A glutamate on a β-strand, with tyrosines on the strands to either side, is the most distinctive residue of this site on a bacterial DUF4198 domain-containing protein. The binder is a helical minibinder of 63 residues. All structures and binding effects here are computed, and nothing is measured.

Target sequence: MKARLLAALLGAFVAASAHAHHSFAMFDSENQIRLVGKVVEYTWQNPHVYIELEARDPRDPKGKPQYWSIECANPGILNRLGWKFNMIKKNDQITIVVAPLRTKEPGALLKQIKLPDGRVFGNGGPAGPPNISIEDGKKLTGAKL

Starting binder: DIEAEIEGMSPAMRRAMRRLANAETPEQLERLAAAASPADLSPEEREEFMRRFRERMERKLAQ

Here is the predicted structure of the unmutated complex.
């Protein structure tokens, strides 16, 4: 009894410590998804910019919209890609291509964003390119990257 | 309304609280606990998050 309980607690503690693996390996870059939703919050700060999005999971079409935490690169990388600290506002309707968490929790790494005015931006080198079209969600060929 | 409840919190805490609000079942809460906590929570914020997490888990287990 006590040894099994201790092992279960240690297992949970080790799992919690795995947060150091929130690197790109946590995200499923092979099975990207397209989210369409409403911006709840846009946070411009180090070490990551975040977009909080209310959107339906396209992999669960009967599910309710959920809050998504979308991880972006740091402000410096994004500035070099043309992002501005104020270019996204609460209640903006946006379309994004993301690599979702392998755990299936509503969190993802940004690949590409389309703003309400139609401008499209990337997230930067370490994130890797999109492998689906932001326009219709169809898989991209390698030649279009 | 979760947005009104969390309005005074830091951005990192608001993100954590929104994930907590998504969880509808004890199983979803367990998966959330197994995922890493945001590294950008202060010790006080982590304590508060864990308190709210336990409260939600207790309510879900009582249903």
């Amino acid at each position: 009894m006590k040894a099994r309980l201790l092992a279960a607690l240690l297992g949970a503690f080790v799992a919690a410590s795995a947060h150091a693996h929130h690197s790109f390996a946590m995200f499923d870059s092979e099975n990207q998804i397209r989210l369409v939703g409403k911006v709840v919050e846009y946070t411009w700060q180090n070490p990551h910019v975040y977009i909080e999005l209310e959107a339906r999971d396209p992999r669960d079409p009967k599910g309710k919209p959920q809050y998504w935490s979308i991880e972006c690169a740091n402000p410096g990388i994004l500035n070099r890609l043309g992002w501005k600290f104020n270019m996204i506002k609460k209640n903006d309707q946006i379309t994004i291509v993301v690599a979702p968490l392998r755990t299936k929790e509503p969190g993802a790494l940004l690949k590409q964003i389309k703003l309400p005015d139609g401008r499209v931006f990337g997230n930067g080198g370490p994130a890797g390119p999109p492998n689906i079209s932001i326009e219709d969600g169809k898989k991209l060929t390698g030649a279009k990257l | 309304d979760i947005e009104a409840e969390i309005e005074g919190m830091s951005p990192a805490m608001r993100r954590a609280m929104r994930r907590l609000a998504n969880a509808e079942t004890p199983e979803q809460l367990e998966r959330l606990a197994a995922a890493a906590s945001p590294a950008d929570l202060s010790p006080e914020e982590r304590e508060e998050f864990m308190r709210r997490f336990r409260e939600r888990m207790e309510r879900k287990l009582a249903q």

That glutamate is target E52, flanked by Y50 and Y67. Binder helix 2 lies across these strands, with R14 pairing with target E41, R15 resting on target Y50 and E52, and R18 bridging to both glutamates. Mutation positions always refer to the binder, and the starting design is the first running best.

## Design 1: positions 31 and 34

Helix 3 takes two mutations, R to H at position 31 and A to W at position 34. R31 forms a salt bridge with target E105, while A34 grazes target A16. Predicted binding is weaker, so neither is kept.

H31 hardly reaches E105, whereas W34 lies against both A16 and E105, and binder F53 and E58 pick up target F13 and L6. The lost salt bridge may outweigh the added packing, but the two mutations cannot be judged separately.

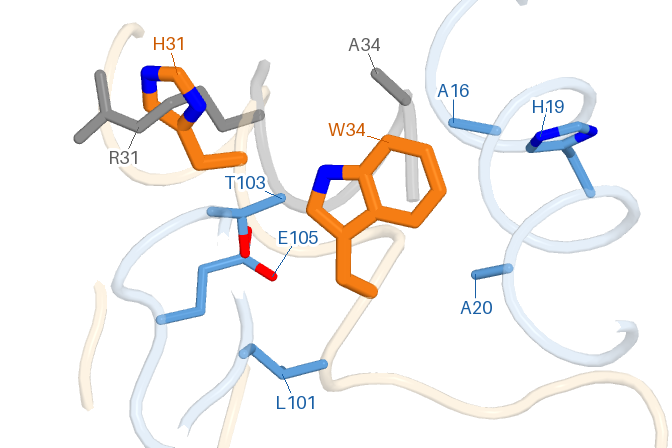
R to H at position 31 and A to W at position 34 near target A16 and E105, with old side chains gray, new ones orange and target residues blue. Each close-up shows one of several predicted models, with close polar atoms joined by dashes; the description keeps to bonds found in a majority of the models.

## Design 2: position 20

L to M at position 20 changes a helix 2 residue that has no persistent contact with the target. Predicted binding is about the same, and leucine stays. Methionine also keeps clear of the target, as might be expected of a conservative swap outside the interface.

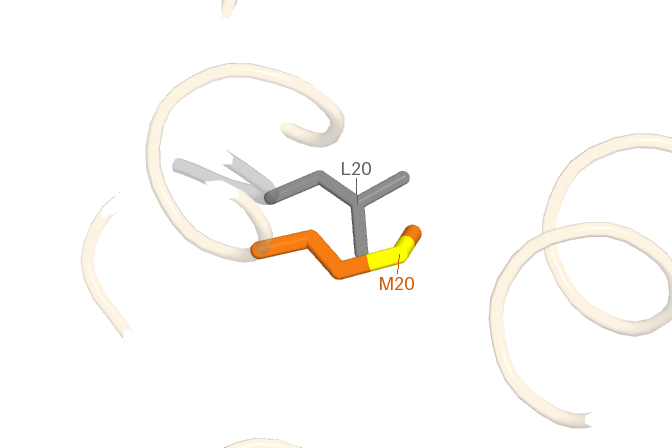
L to M at position 20, with no target residue close enough to show.

## Design 3: position 28

Q28, in helix 3, only brushes target E105. With Q to S at position 28, the design is predicted to bind more tightly and becomes the running best.

Serine makes no lasting contact itself, but the binder shifts, bringing its A21 onto target Y67 and its L32 onto target E105 and P106. The benefit seems indirect, perhaps because a shorter side chain lets the neighbouring surface settle closer.

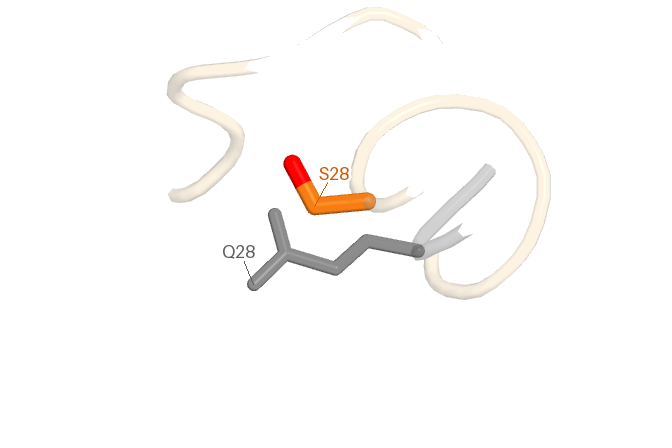
Q to S at position 28, with no target residue within drawing range.

## Design 4: position 40

D to I at position 40 replaces a loop aspartate that lightly touches target Y50. The mutation is computed to be strongly unfavorable and is dropped.

Isoleucine finds no stable partner, and the binder moves. Its S28 and R31 gain contacts around target L101, E105 and P106, while helix 2 loses packing against target V40, Q66 and Y67. Loosening that helix is a plausible cause of the loss.

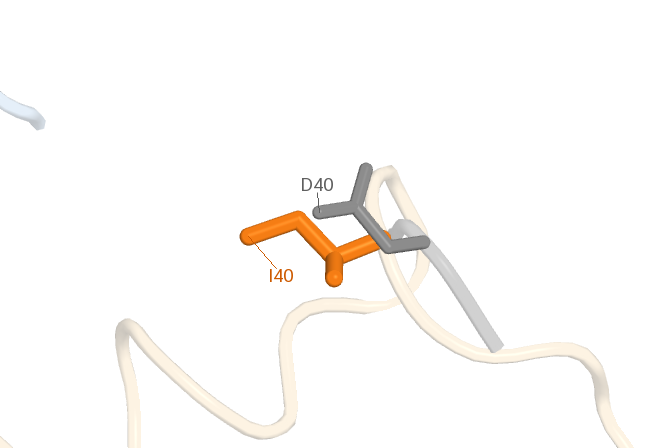
D to I at position 40, with the old binder overlaid on the new pose and no target residue near enough to draw.

## Design 5: position 18

R18 lies against target V40, E52 and Y67 and forms salt bridges with E41 and E52. After R to Y at position 18, predicted binding is much weaker, so arginine remains.

Tyrosine covers the same residues but cannot supply the salt bridges. The pose changes too, adding a bridge from binder E3 to target K90 while pulling binder R15 off E52. Packing alone apparently cannot replace positive charge at this acidic patch.

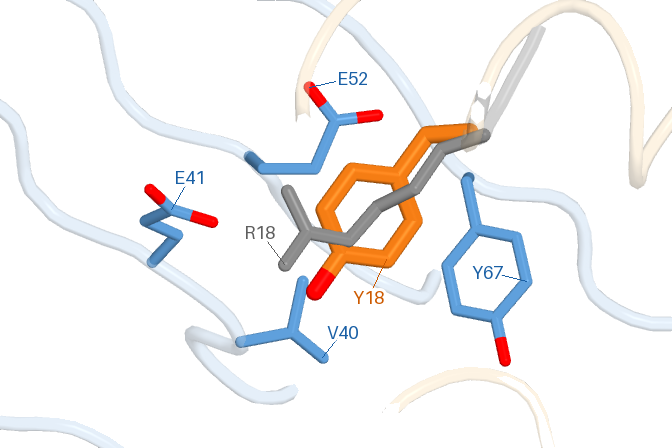
R to Y at position 18 beside target V40, E41, E52 and Y67, with the old binder overlaid on the new pose.

## Design 6: position 15

R to E at position 15 reverses the charge of the helix 2 residue resting on target Y50 and E52. This design is predicted to bind far more weakly and is set aside.

It cannot be placed reliably on the target, so its contacts are unknown. Losing arginine's long side chain is a likely cost, and repulsion from E52 could add to it.

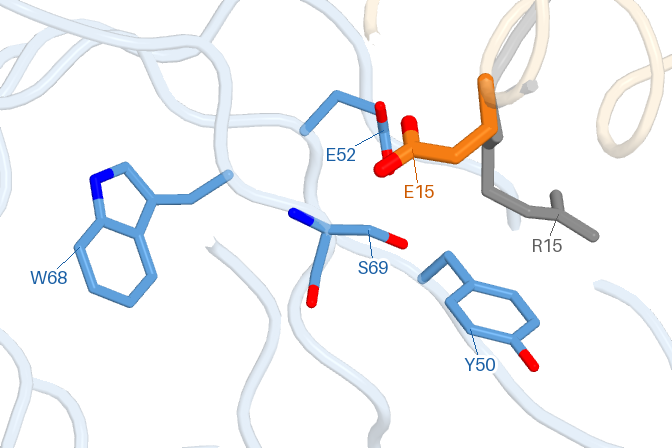
R to E at position 15, superimposed on the earlier pose near target Y50, E52 and S69.

## Design 7: position 19

In the running best, R19 on helix 2 forms a salt bridge with target E52 and a hydrogen bond to the backbone of target Y67. The mutation is R to F at position 19. Predicted binding is much stronger, and this becomes the running best, carrying S28 and F19.

The ring settles against target S69, P106 and G107 in a shifted pose, although binder R18 loses its bridge to E52. Proline and glycine offer a surface that a flat ring can approach closely, which probably more than repays the lost polar contacts.

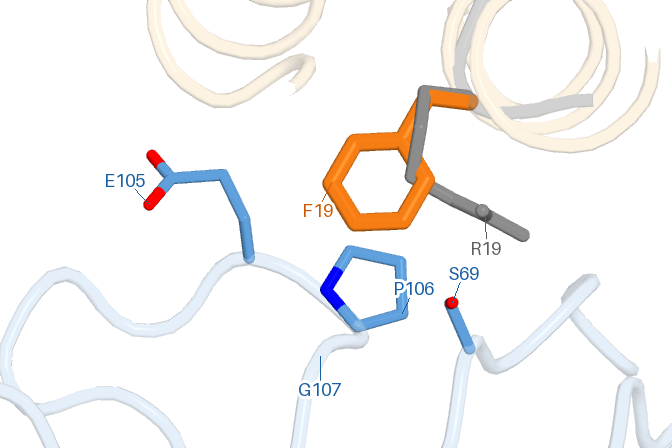
R to F at position 19 by target S69, P106 and G107, with the old binder overlaid on the new pose.

## Design 8: position 38

P to H at position 38 alters a loop residue that sits against target F13 and S17. The result is computed to be highly unfavorable, and the running best is unchanged.

H38 occupies a different spot, touching target F27 and hydrogen bonding with target S69 and, through its backbone, Y50. Meanwhile binder L32 and A35 lose their hold on the target loop around E105. The new hydrogen bonds seem to come at the expense of helix 3 packing.

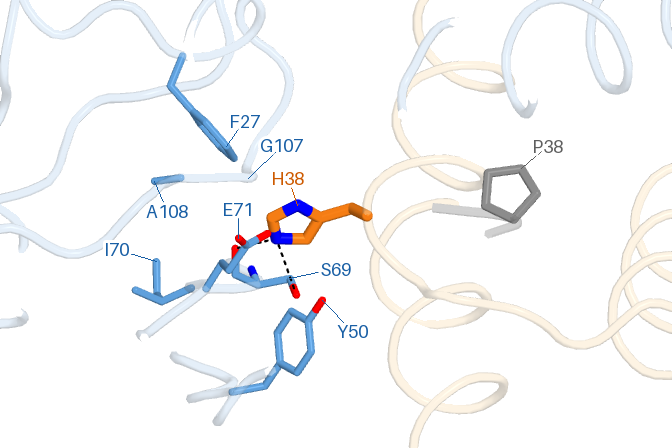
P to H at position 38 among target F27, Y50 and S69, with the old binder overlaid on the new pose.

## Design 9: position 12

A12, near the start of helix 2, has no regular partner on the target. A to P at position 12 leaves predicted binding essentially unchanged and is not carried forward.

Proline has no partner either, though binder E24 now touches target K64. The first turn of a helix often tolerates proline, which may be why it costs nothing here.

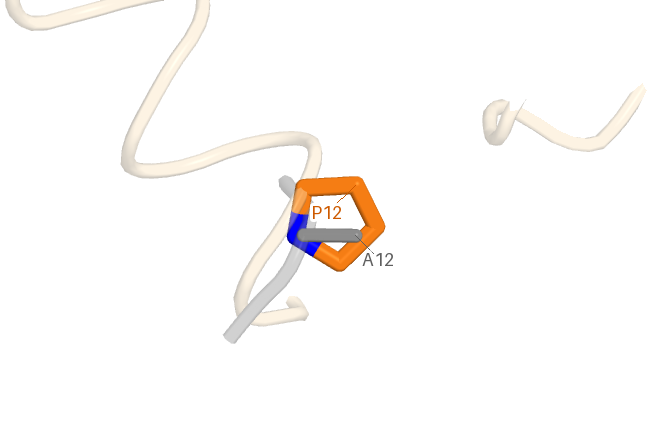
A to P at position 12, with no target residue close enough to appear.

## Design 10: position 37

S to N at position 37 lengthens a loop residue that does not consistently reach the target. The mutation is computed to be roughly neutral, so it is not adopted.

Asparagine does meet target H22 and hydrogen bonds to it. An exposed hydrogen bond often just replaces one to water, which could explain the lack of gain.

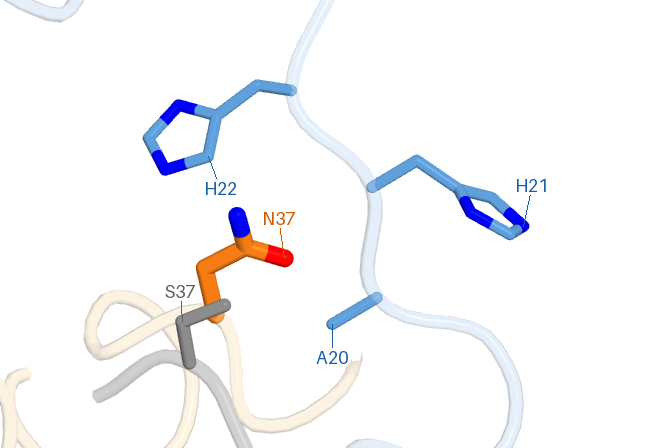
S to N at position 37 next to target A20, H21 and H22.

## Design 11: position 33

A33 in helix 3 makes glancing contact with target F13. With A to V at position 33, the design is predicted to bind more weakly, and alanine is retained.

Valine rests on target A12 in an altered pose. Its branched side chain is bulkier and less suited to a helix, so it may disturb the fit, but the contacts do not settle the cause.

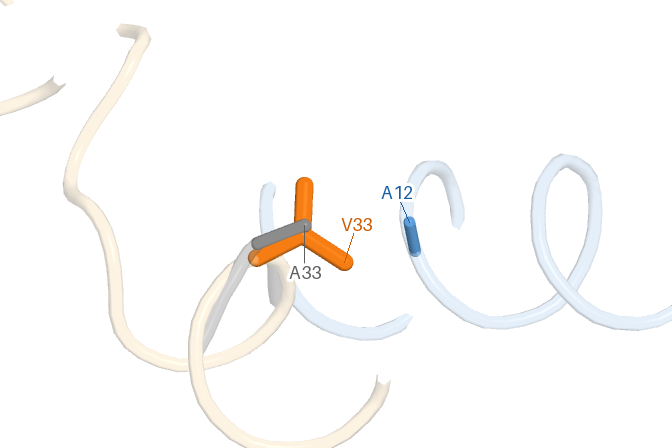
A to V at position 33 beside target A12.

## Design 12: position 15

R to V at position 15 puts a short hydrophobic residue where arginine lies across target Y50 and E52. Predicted binding is far weaker, and the mutation is discarded.

No dependable pose emerges. Since neutral valine and acidic glutamate both fare badly, repulsion cannot be the whole explanation. The position probably needs arginine's reach, its positive charge, or both.

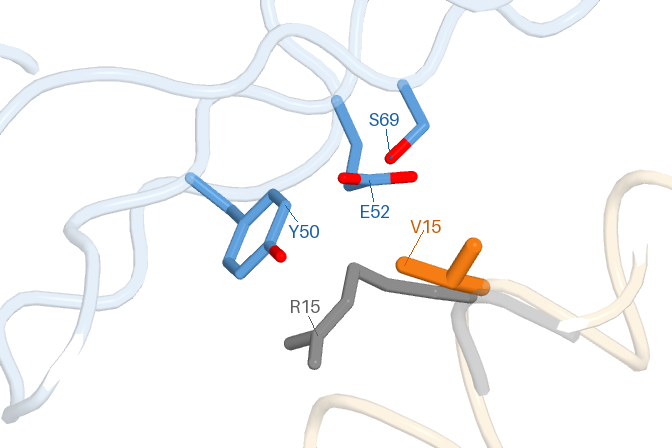
R to V at position 15, superimposed on the earlier pose near target Y50, E52 and S69.

## Design 13: position 19

F to H at position 19 changes the ring that covers target S69, P106 and G107. The design is predicted to bind much more weakly, so phenylalanine stays.

The histidine only skims S69 and P106, and as the pose shifts, binder R18 leaves target V40. A smaller, more polar ring appears to be a poor match for this surface.

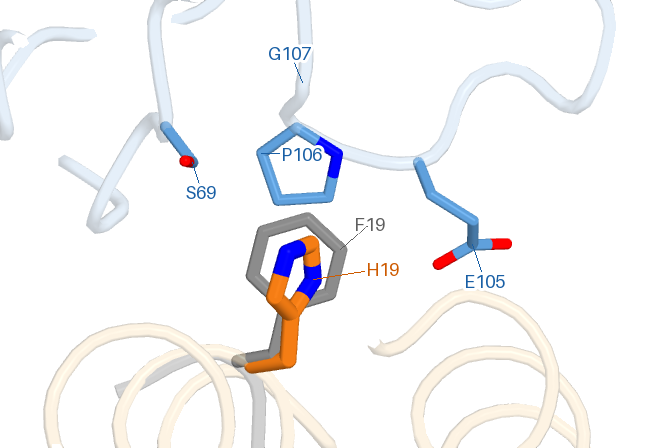
F to H at position 19 near target S69, E105, P106 and G107.

## Design 14: position 49

In helix 4, F49 rests against target F13. F to W at position 49 is computed to be very unfavorable and is left behind.

The variant's placement is too uncertain to read contacts from. The larger ring might crowd the target or the binder's own helices, but that is conjecture.

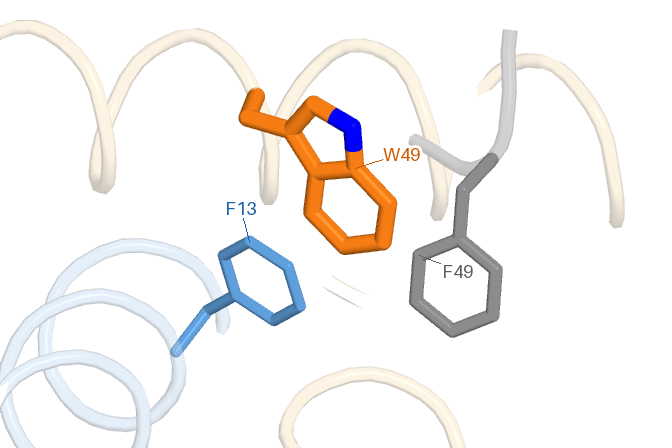
F to W at position 49, superimposed on the earlier pose beside target F13.

## Design 15: position 19

F to L at position 19 offers an aliphatic side chain in place of the ring on target S69, P106 and G107. Predicted binding is weaker, though the loss is smaller than with histidine, and F19 is kept.

Leucine holds on to P106 alone. Taken together, the variants suggest that hydrophobicity helps here and that a broad, flat ring is needed to cover the whole patch.

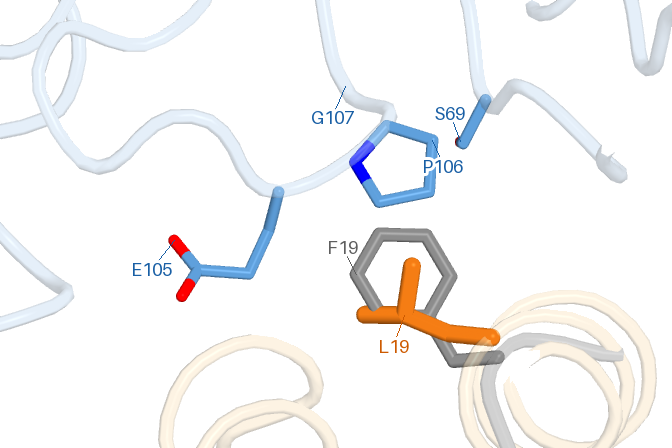
F to L at position 19 with target S69, E105, P106 and G107.

## Design 16: position 14

R14 on helix 2 forms a salt bridge with target E41. R to L at position 14 makes predicted binding far weaker, and the running best stands.

There is no trustworthy pose to inspect. Leucine cannot pair with a carboxylate, so the missing salt bridge is the simplest inference.

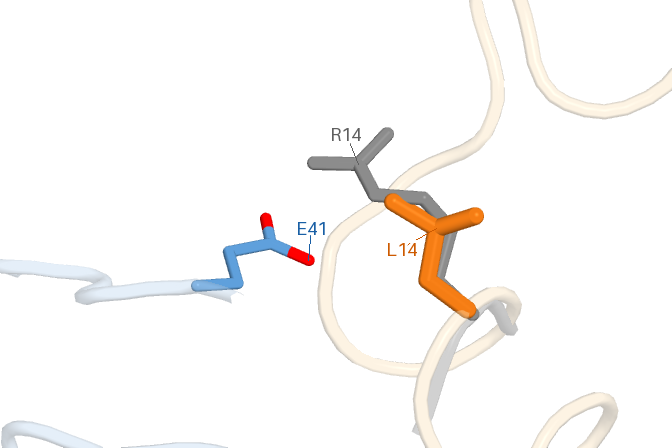
R to L at position 14, superimposed on the earlier pose next to target E41.

## Design 17: positions 37 and 38

This design combines S to N at position 37 with P to L at position 38. S37 has no stable contact, while P38 touches target F13 and S17. The pair is computed to be favorable, and both mutations join the running best.

N37 hydrogen bonds to target H22 and Y50, and L38 leans on target A18. In the adjusted pose, binder R18 regains its bridge to target E52, while binder F19 and N22 add contacts with target E105 and P106, respectively. N37 alone is neutral in design 10, so the gain seems to require leucine, perhaps because it frees the loop. Leucine is never tried alone, however, and may depend on the asparagine.

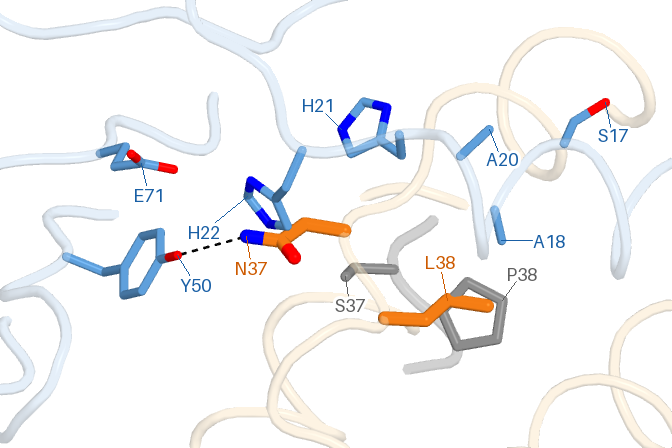
S to N at position 37 and P to L at position 38 near target A18, H22 and Y50.

## Design 18: positions 39 and 54

A to H at position 39 comes with R to I at position 54. Loop residue A39 sits against target H22, and R54 in helix 4 against target A7. Predicted binding is much weaker, and neither mutation is kept.

With no reliable pose and no single mutants for comparison, the loss cannot be assigned to either position.

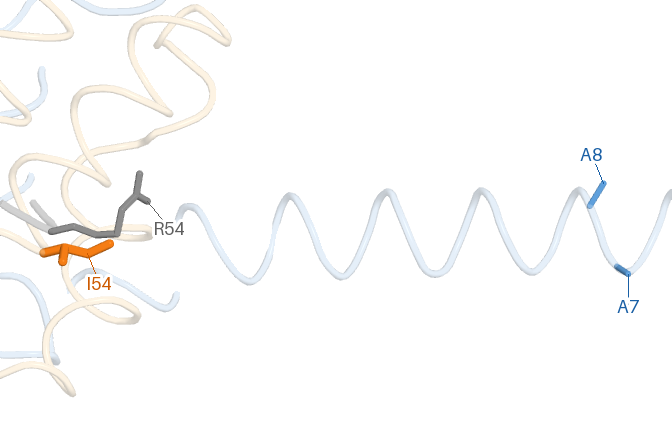
R to I at position 54 near target A7 and A8.

## The overall best

Design 17 is the overall best, carrying S28, F19, N37 and L38. It is predicted to bind much more tightly than the starting design, and its interface is modelled with confidence.

Final binder: DIEAEIEGMSPAMRRAMRFLANAETPESLERLAAAANLADLSPEEREEFMRRFRERMERKLAQ

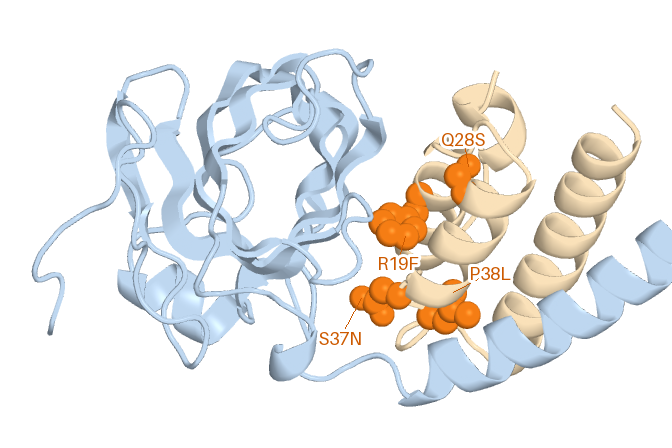
The final complex, with the target pale blue, the binder pale orange and side chains that differ from the start as orange spheres.

## What this target wants

The predictions favor arginines at binder positions 14, 15 and 18, facing target E41, E52 and the neighbouring tyrosines. Next door, at position 19, they favor a flat hydrophobic ring against the target loop around P106, where phenylalanine does better than arginine, leucine or histidine.

Around that core, they prefer small residues at positions 28 and 33, and asparagine together with leucine at 37 and 38. In the final model, binder R31 and L32 engage target E105, while binder M50, F53, M57 and L61 line the target's hydrophobic N-terminal helix, although no design tests these individually.

The changes to avoid, by these predictions, are removing any of the three core arginines, enlarging F49 to tryptophan, and placing histidine at 38 or isoleucine at 40. New contacts tend not to improve predicted binding when they pull helix 2 or helix 3 away from its existing partners.